User: An arginine flanked by acidic residues stands out on a helix of this target, a RelE/ParE family type II toxin from a Gammaproteobacteria bacterium.

The target sequence is: MSVEWEPSATAELVEHVVDYAERYDPVVAYRIYDDVRERAEILDDQPRLGRPGRVRGTREFVVTGTPFILVYQVESSTVRMLRVLHGHQQWPSD

The starting antibody Fv is: VH: QVQLVESGGGVVQPGRSLRLSCAASGFTFSYYEMHWVRQTPDRGLEWVAIIYGGGGDKFYADSVKGRFTISRDNYKNTLYLQMNSLRAEDTAVYFCAREEPDYGGYFLIGYWGQGTLVTVSS VL: DIQMTQSPSTLSASVGDRVTITCRASQSILKFLAWYQQKPGKAPKLLIYKAKNLHTGVPSRFSGSGSGTEFTLTISGLQPDDFVTYYCLQEINLYTFGQGTKVEIK

The two are predicted to dock like this:
């Protein structure tokens, strides 16, 4: 399978990492960004590793060691990243 | 100075309930993900649950899912573990723990309390 | 769920020895493994994170290696304070500890 990121999920990851990096330097921000994307790649082999999500048809993967949660969907040949939540956020909001 | 003080442990019969508390001080409690971790001499360390700083997101080990509830009160700087339907296997020292940032921005279970003993007598 | 198998359960050694503790994951955890040390009656202390990175203040005689499913903690030149218990912890999806390895003086 392949892992694909919706543009909104990529934007959320960037936003969260930038906010995170305000407590640390930009090198830390790049490392966290890379670590989250690298960890998401394990889902191509283990797409059911995340729990059934709060939204029907989604799964949620805790990025351990960060406050981030990936919301994703398993399609026939693709694992699709839909959202990057901060654990302090209420979700779903709609 | 960071302090985590667990309380509420004791001896309880199987099938009963017990509520653990962890009083936190020396840091902005609402900013940190908090954990419960338990330990027995024969099974060692077992991660039990995490709750995120906002108090909404919670995750549990399979061994306690459906029986235990983690919660927090950010106004009282207190973490809780409600333990229902207790079993002999739940006998352990229960630690409250805070995620700790490292220099790489990666969080780890880094600051631990002294623990509180729960004994489920058969 | 990811299972972590740690070996050996008990290890006998002398001061100055080099010892190796192994941790195996039931499925790939990439590099997201930590090693903890625990002295009797104390809370666990982090030694190594992301398989090979020494946590601040940890002596250089501790080293970690591995990725995927197989990981090792090596202690070169055991000191008296090192005769305690060690745990691995997977950190890729929530948390799972290994069963622990007690290092005992021979």
């Amino acid at each position: 399978m392949s892992v694909e990121w919706e543009p909104s999920a990529t934007a959320e990851l960037v936003e969260h990492v930038v906010d995170y990096a305000e407590r640390y330097d930009p090198v830390v921000a790049y490392r966290i960004y890379d670590d989250v994307r690298e960890r998401a790649e394990i889902l191509d082999d283990q797409p059911r590793l995340g729990r059934p999500g709060r939204v029907r048809g989604t799964r949620e993967f805790v990025v351990t060691g960060t406050p981030f949660i990936l919301v994703y969907q398993v399609e026939s040949s693709t694992v699709r990243m839909l959202r990057v939540l901060h654990g302090h956020q209420q979700w779903p909001s709609d | 100075q960071v302090q985590l003080v667990e309380s509420g442990g004791g001896v309880v019969q199987p099938g009963r309930s017990l509520r653990l508390s962890c009083a936190a001080s020396g840091f902005t409690f609402s900013y940190y993900e908090m954990h419960w971790v338990r330990q027995t001499p024969d099974r060692g360390l077992e991660w039990v649950a995490i709750i995120y700083g906002g108090g909404g997101d919670k995750f549990y080990a399979d061994s306690v899912k459906g029986r235990f509830t983690i919660s927090r009160d950010n106004y009282k700087n207190t973490l809780y573990l409600q333990m229902n339907s207790l079993r002999a296997e739940d006998t352990a020292v229960y630690f409250c723990a805070r995620e700790e940032p490292d220099y790489g921005g990666y969080f780890l279970i880094g600051y631990w309390g002294q623990g509180t003993l729960v004994t489920v007598s058969s | 769920d990811i299972q972590m198998t740690q070996s050996p359960s008990t290890l006998s050694a002398s001061v100055g020895d080099r010892v190796t503790i192994t941790c195996r994951a039931s499925q790939s955890i990439l590099k997201f493994l930590a090693w903890y040390q625990q002295k009797p009656g104390k809370a666990p202390k982090l030694l190594i994170y992301k398989a090979k990175n020494l946590h601040t203040g940890v002596p250089s005689r501790f080293s970690g290696s591995g990725s995927g499913t197989e990981f090792t903690l090596t202690i070169s030149g055991l000191q008296p304070d090192d005769f305690v218990t060690y745990y691995c912890l997977q950190e890729i999806n929530l948390y799972t500890f290994g069963q622990g390895t007690k290092v005992e003086i021979k």

How does the antibody meet that site?

Expert: Its light chain (LC) covers the arginine, R39, and nearby D35, E38 and I42. Its heavy chain (HC) reaches Y20 and the region around R54, P67 and H88. Every structure and binding effect here is a computed prediction, not a measurement.

Numbering is sequential along each chain. Antibody residues carry HC or LC, and unlabelled ones belong to the target. Each design is compared with the baseline, the best so far.

User: What does LC F32→I in CDR-L1 do?

Expert: Predicted binding is greatly reduced. The phenylalanine lies against R39, and with isoleucine no reliable complex emerges. A flat ring probably suits arginine's planar end better than a branched chain does.

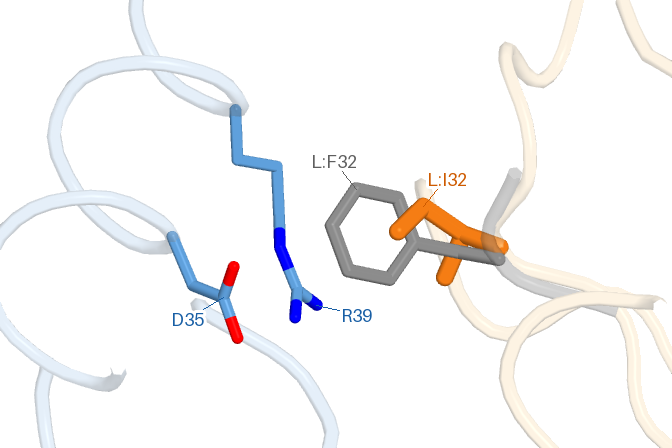
LC F32→I is overlaid on the baseline near D35 and R39, with the old side chain gray, the new one orange and target residues blue. In every panel, a dashed line is a polar contact in that particular model; some don't hold up in repeat predictions, and the text doesn't count them.

User: And LC I92→L in CDR-L3?

Expert: Computed binding goes up, and this design becomes the baseline. Leucine keeps isoleucine's packing against R39 and I42 and adds a backbone hydrogen bond to R39. Elsewhere, HC Y31 bonds to H88, HC Y106 meets T66 and LC F32 reaches D35. Moving the branch away from the backbone may let the loop settle better.

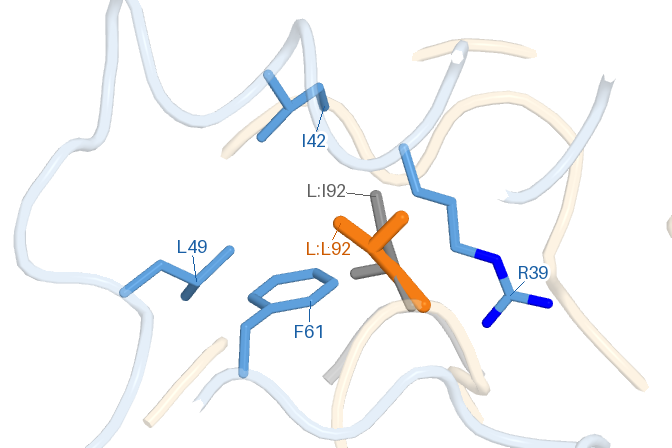
LC I92→L is shown with R39, I42, L49 and F61.

User: How about HC G104→R in CDR-H3?

Expert: It is predicted to bind more weakly. Glycine only grazes V28, R31 and I32. The arginine's backbone bonds to R31 and HC E33 meets P67, but HC Y106 leaves I32 and T66. The added bulk may unsettle the loop.

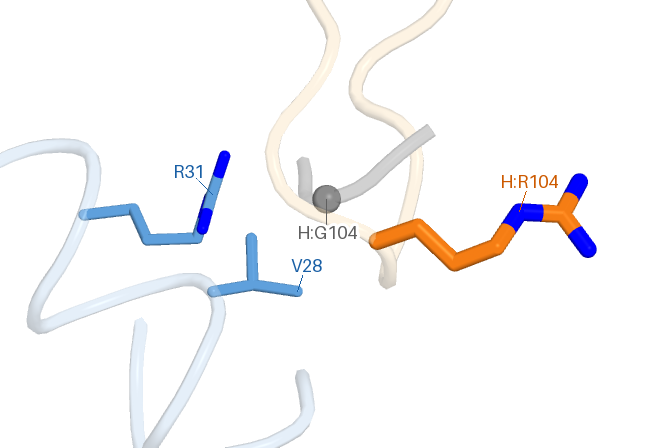
HC G104→R is shown with V28 and R31.

User: What happens with LC Y95→R in CDR-L3?

Expert: Predicted binding is essentially unchanged, so the baseline stays. Arginine rests against T64 as tyrosine does, suggesting that a long chain can stand in for the ring. HC Y106 loses packing with D35 and T66, at no evident net cost.

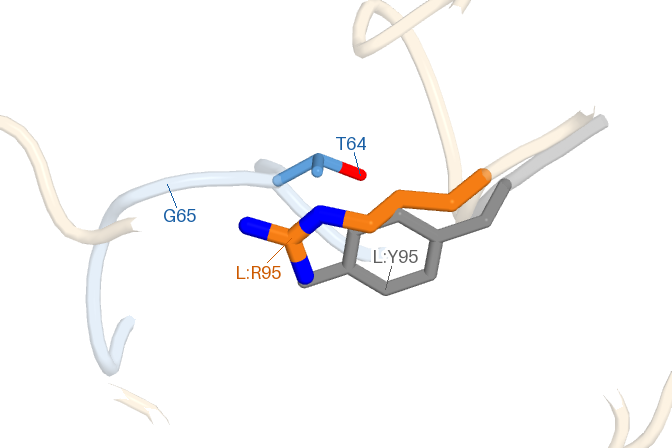
LC Y95→R is shown with T64 and G65.

User: What about LC F32→V?

Expert: This design is far inferior by the score. The baseline's ring covers D35 and R39, while valine leaves the docking uncertain. As with isoleucine, a branched aliphatic group seems unable to replace that broad face.

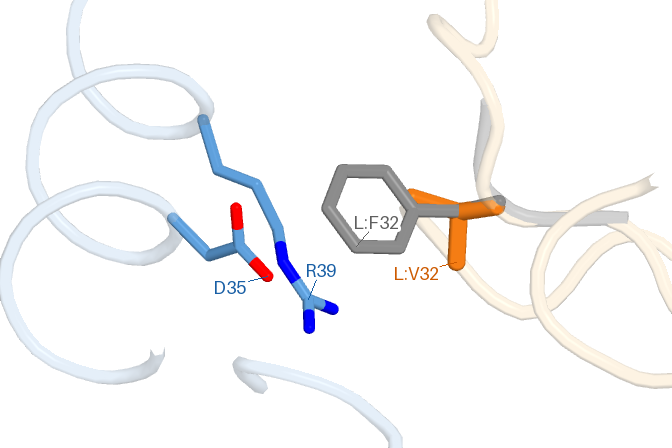
LC F32→V is overlaid on the baseline near D35 and R39.

User: And LC Q27→V in CDR-L1?

Expert: Predicted binding is improved, so valine joins LC L92 in the baseline. Both glutamine and valine lean on Q46, and LC N93 stops touching L49. These contacts do not explain the gain.

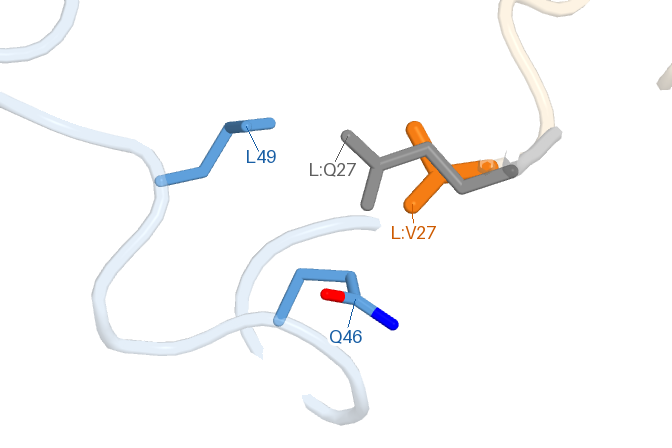
LC Q27→V is shown with Q46 and L49.

User: How does LC L30→N in CDR-L1 fare?

Expert: Computed binding goes down sharply. Leucine spreads over E38, R39 and I42, whereas asparagine offers a hydrogen bond to E38 in place of that packing. LC K50 also comes near the like-charged R39. Even charged residues have greasy stems, and covering them seems worth more than the polar bond.

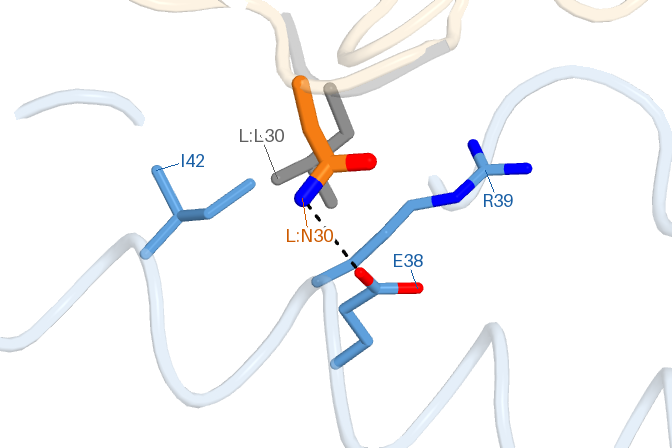
LC L30→N is shown with E38, R39 and I42.

User: What does LC Y95→T do?

Expert: It is inferior by the score. Threonine hardly reaches T64, on which tyrosine rests, and new packing between HC F107 and Y20 does not compensate. Since arginine is tolerated, reach probably matters more here than aromaticity.

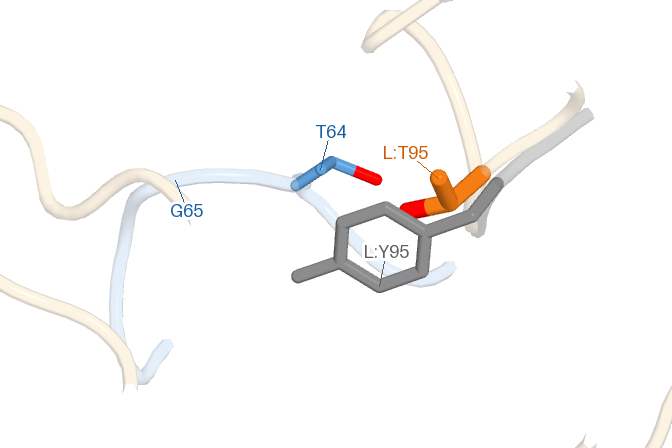
LC Y95→T is shown with T64 and G65.

User: And LC N93→W in CDR-L3?

Expert: It is predicted to bind much more weakly. Asparagine sits against F61 and hydrogen-bonds to the backbone of V62. With tryptophan, the antibody finds no dependable position, probably because the ring is too large for that space.

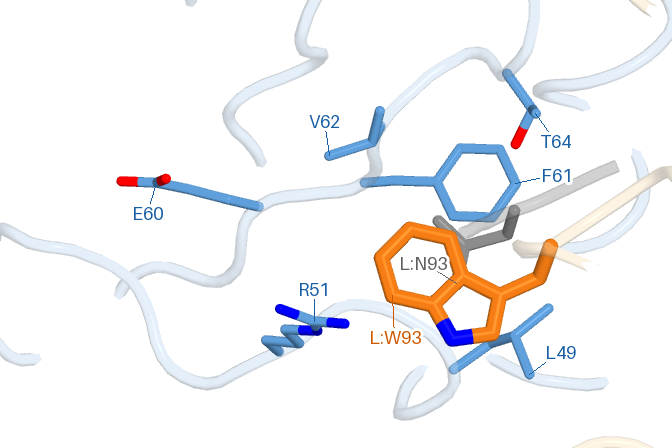
LC N93→W is shown with L49, R51, E60, F61, V62 and T64.

User: What about HC Y52→E in CDR-H2?

Expert: The score rates it about level, and tyrosine stays. The ring covers P67, I69 and G87, while glutamate merely brushes G87 and Q89. HC D57 also leaves I69, and LC E91 leaves T64. The contacts do not explain why these losses cost so little.

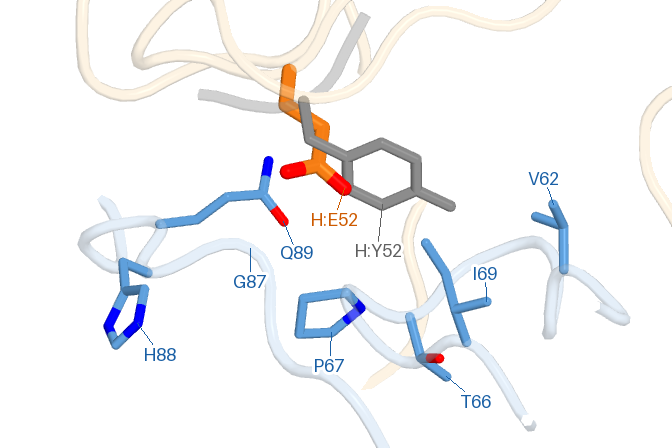
HC Y52→E is shown with V62, T66, P67, I69, G87, H88 and Q89.

User: How about LC L30→W?

Expert: Predicted binding is severely reduced. Leucine's fit against E38, R39 and I42 gives way to a complex that cannot be modelled with confidence. Hydrophobic character alone appears insufficient, and tryptophan may crowd the helix.

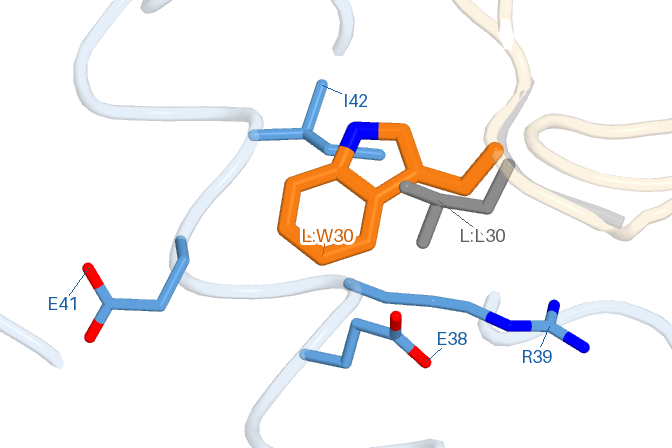
LC L30→W is shown with E38, R39, E41 and I42.

User: And HC G105→L in CDR-H3?

Expert: Computed binding goes down. Glycine's backbone hydrogen bond to Y20 is traded for leucine packing against R31. HC Y106 also loses I32, and LC L30 loses R39. The loop may depend on a backbone shape that glycine adopts most easily.

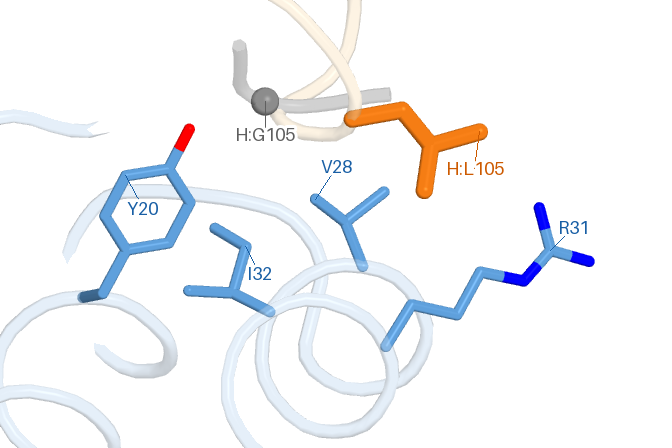
HC G105→L is shown with Y20, V28, R31 and I32.

User: What happens with LC E91→P in CDR-L3?

Expert: By the score, it is much inferior. Glutamate touches T64 while its backbone bonds to R39, and the proline version has no credible docking. Proline restricts the backbone, which could distort the loop where it meets R39.

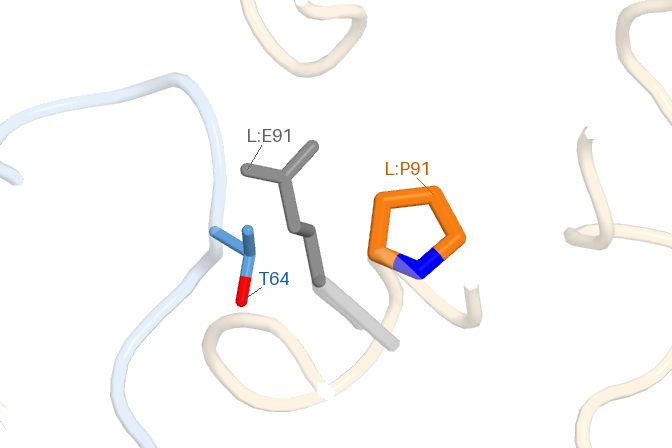
LC E91→P is shown with T64.

User: What about HC G105→I?

Expert: This design is predicted to bind more weakly. The bond to Y20 disappears, and isoleucine makes no lasting contact of its own. HC Y106 slips off I32, and LC L92 off I42. Together with leucine, this suggests that bulk here disturbs the wider fit.

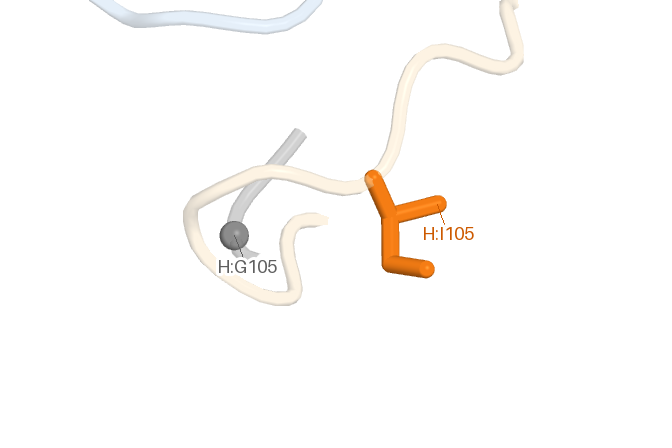
HC G105→I is shown with the old binder overlaid on the new pose and no target residue within drawing range.

User: And LC L30→P?

Expert: Computed binding goes down steeply. Proline keeps I42 but gives up E38 and R39, and HC D57 comes close to the like-charged E60. Alongside asparagine and tryptophan, this points to a need for leucine's particular size and nonpolar shape.

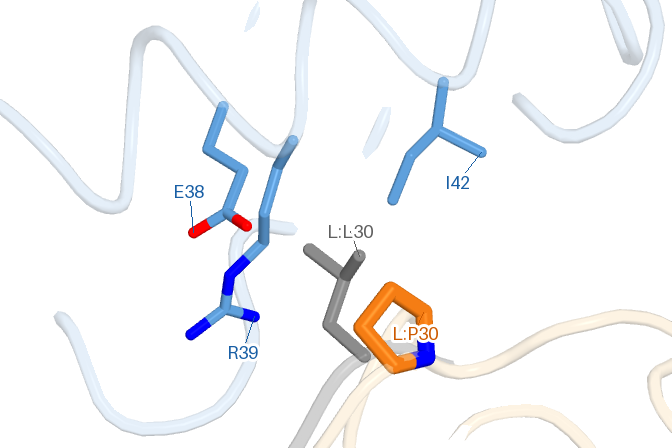
LC L30→P is shown with E38, R39 and I42.

User: How does HC Y106→S in CDR-H3 fare?

Expert: Predicted binding is drastically reduced. Tyrosine lies among I32, D35, G65 and T66 and hydrogen-bonds to D35. With serine, the binding mode becomes uncertain. It keeps a hydroxyl but presumably lacks the ring needed to bridge helix and loop.

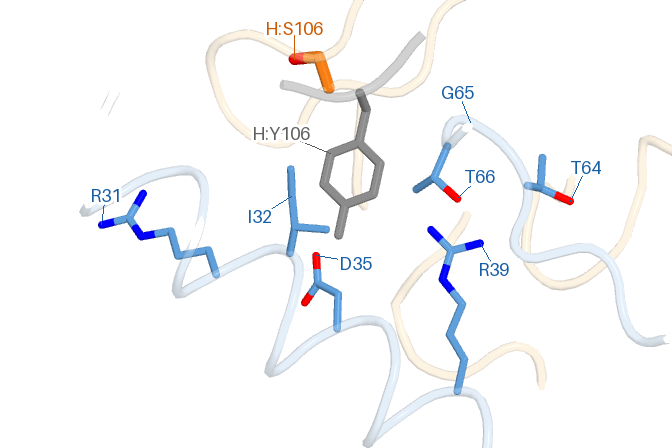
HC Y106→S is shown with R31, I32, D35, R39, T64, G65 and T66.

User: What does LC N93→A do?

Expert: The mutation makes the design inferior by the score. Alanine touches L49 but forfeits F61 and the bond to V62. LC L30 leaves R39, and LC E91 loses its T64 packing as its backbone bond moves from R39 to T64. A salt bridge gained between LC K50 and D35 does not make up the difference. Asparagine seems to combine a modest size with a useful bonding group.

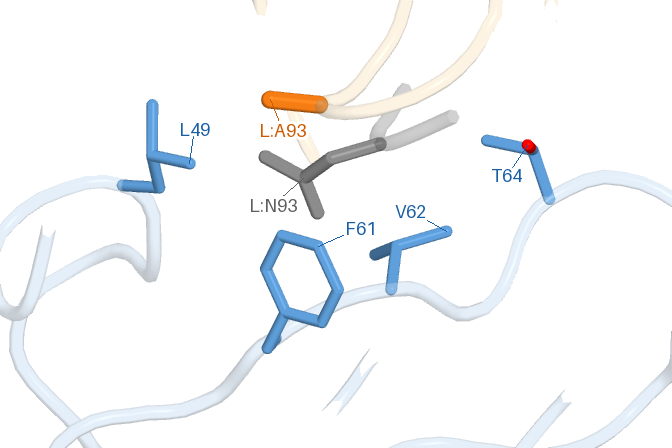
LC N93→A is shown with L49, F61, V62 and T64.

User: And HC D57→T in CDR-H2?

Expert: It is predicted to bind much more tightly and becomes the baseline. Aspartate forms a salt bridge with R54 and touches I69. Threonine instead hydrogen-bonds to R54 and the backbone of G87, while HC G53 gains a backbone bond to H88 and LC N93 bonds to the backbone of L49. A neutral hydroxyl can both donate and accept, and may be easier to bury than a charge.

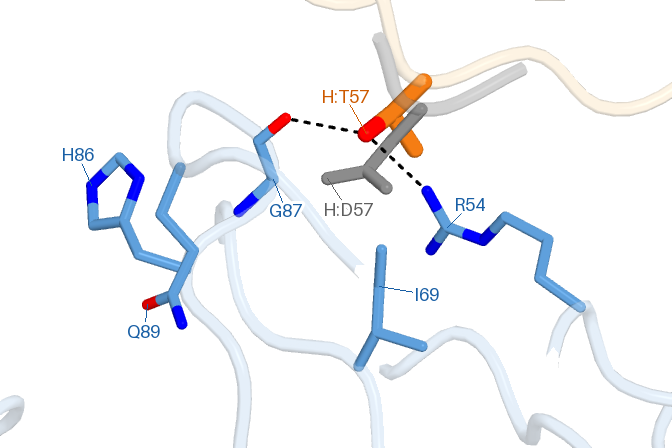
HC D57→T is shown with R54, I69, H86, G87 and Q89.

User: Which design is best overall?

Expert: The one combining LC I92→L, LC Q27→V and HC D57→T. It is far superior to the start by the score, with a confidently modelled interface.

Its sequence is: VH: QVQLVESGGGVVQPGRSLRLSCAASGFTFSYYEMHWVRQTPDRGLEWVAIIYGGGGTKFYADSVKGRFTISRDNYKNTLYLQMNSLRAEDTAVYFCAREEPDYGGYFLIGYWGQGTLVTVSS VL: DIQMTQSPSTLSASVGDRVTITCRASVSILKFLAWYQQKPGKAPKLLIYKAKNLHTGVPSRFSGSGSGTEFTLTISGLQPDDFVTYYCLQELNLYTFGQGTKVEIK

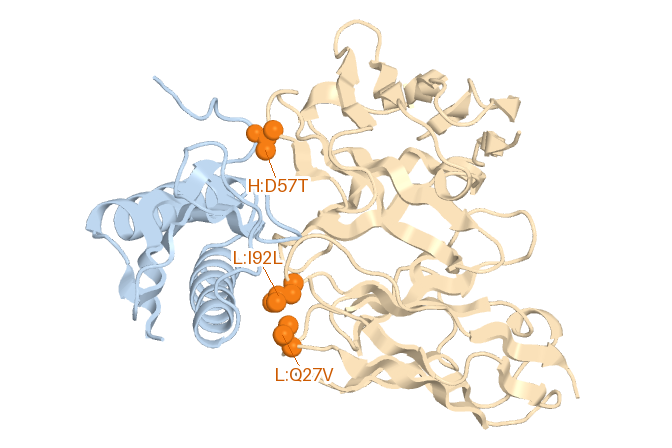
The whole final complex shows the target in pale blue, the binder in pale orange and the mutated side chains as orange spheres.

User: What does this target want from a binder?

Expert: The predictions favor close packing around R39: an aromatic ring at LC 32, leucines at LC 30 and LC 92, and an undistorted backbone at LC 91. They also favor tyrosine at HC 106 spanning I32, D35 and T66, with glycines at HC 104 and HC 105.

Polar contacts are best supplied by asparagine at LC 93, bonding to the target's backbone, and threonine at HC 57, linking R54 and G87. LC 95 appears to need enough length to reach T64, valine suits LC 27, and HC 52 tolerates glutamate.

The predictions argue against shrinking the rings at LC 32 and HC 106, adding bulk at the CDR-H3 glycines, placing tryptophan at LC 30 or LC 93, putting proline at LC 30 or LC 91, and trading the packing at LC 30 for a hydrogen bond.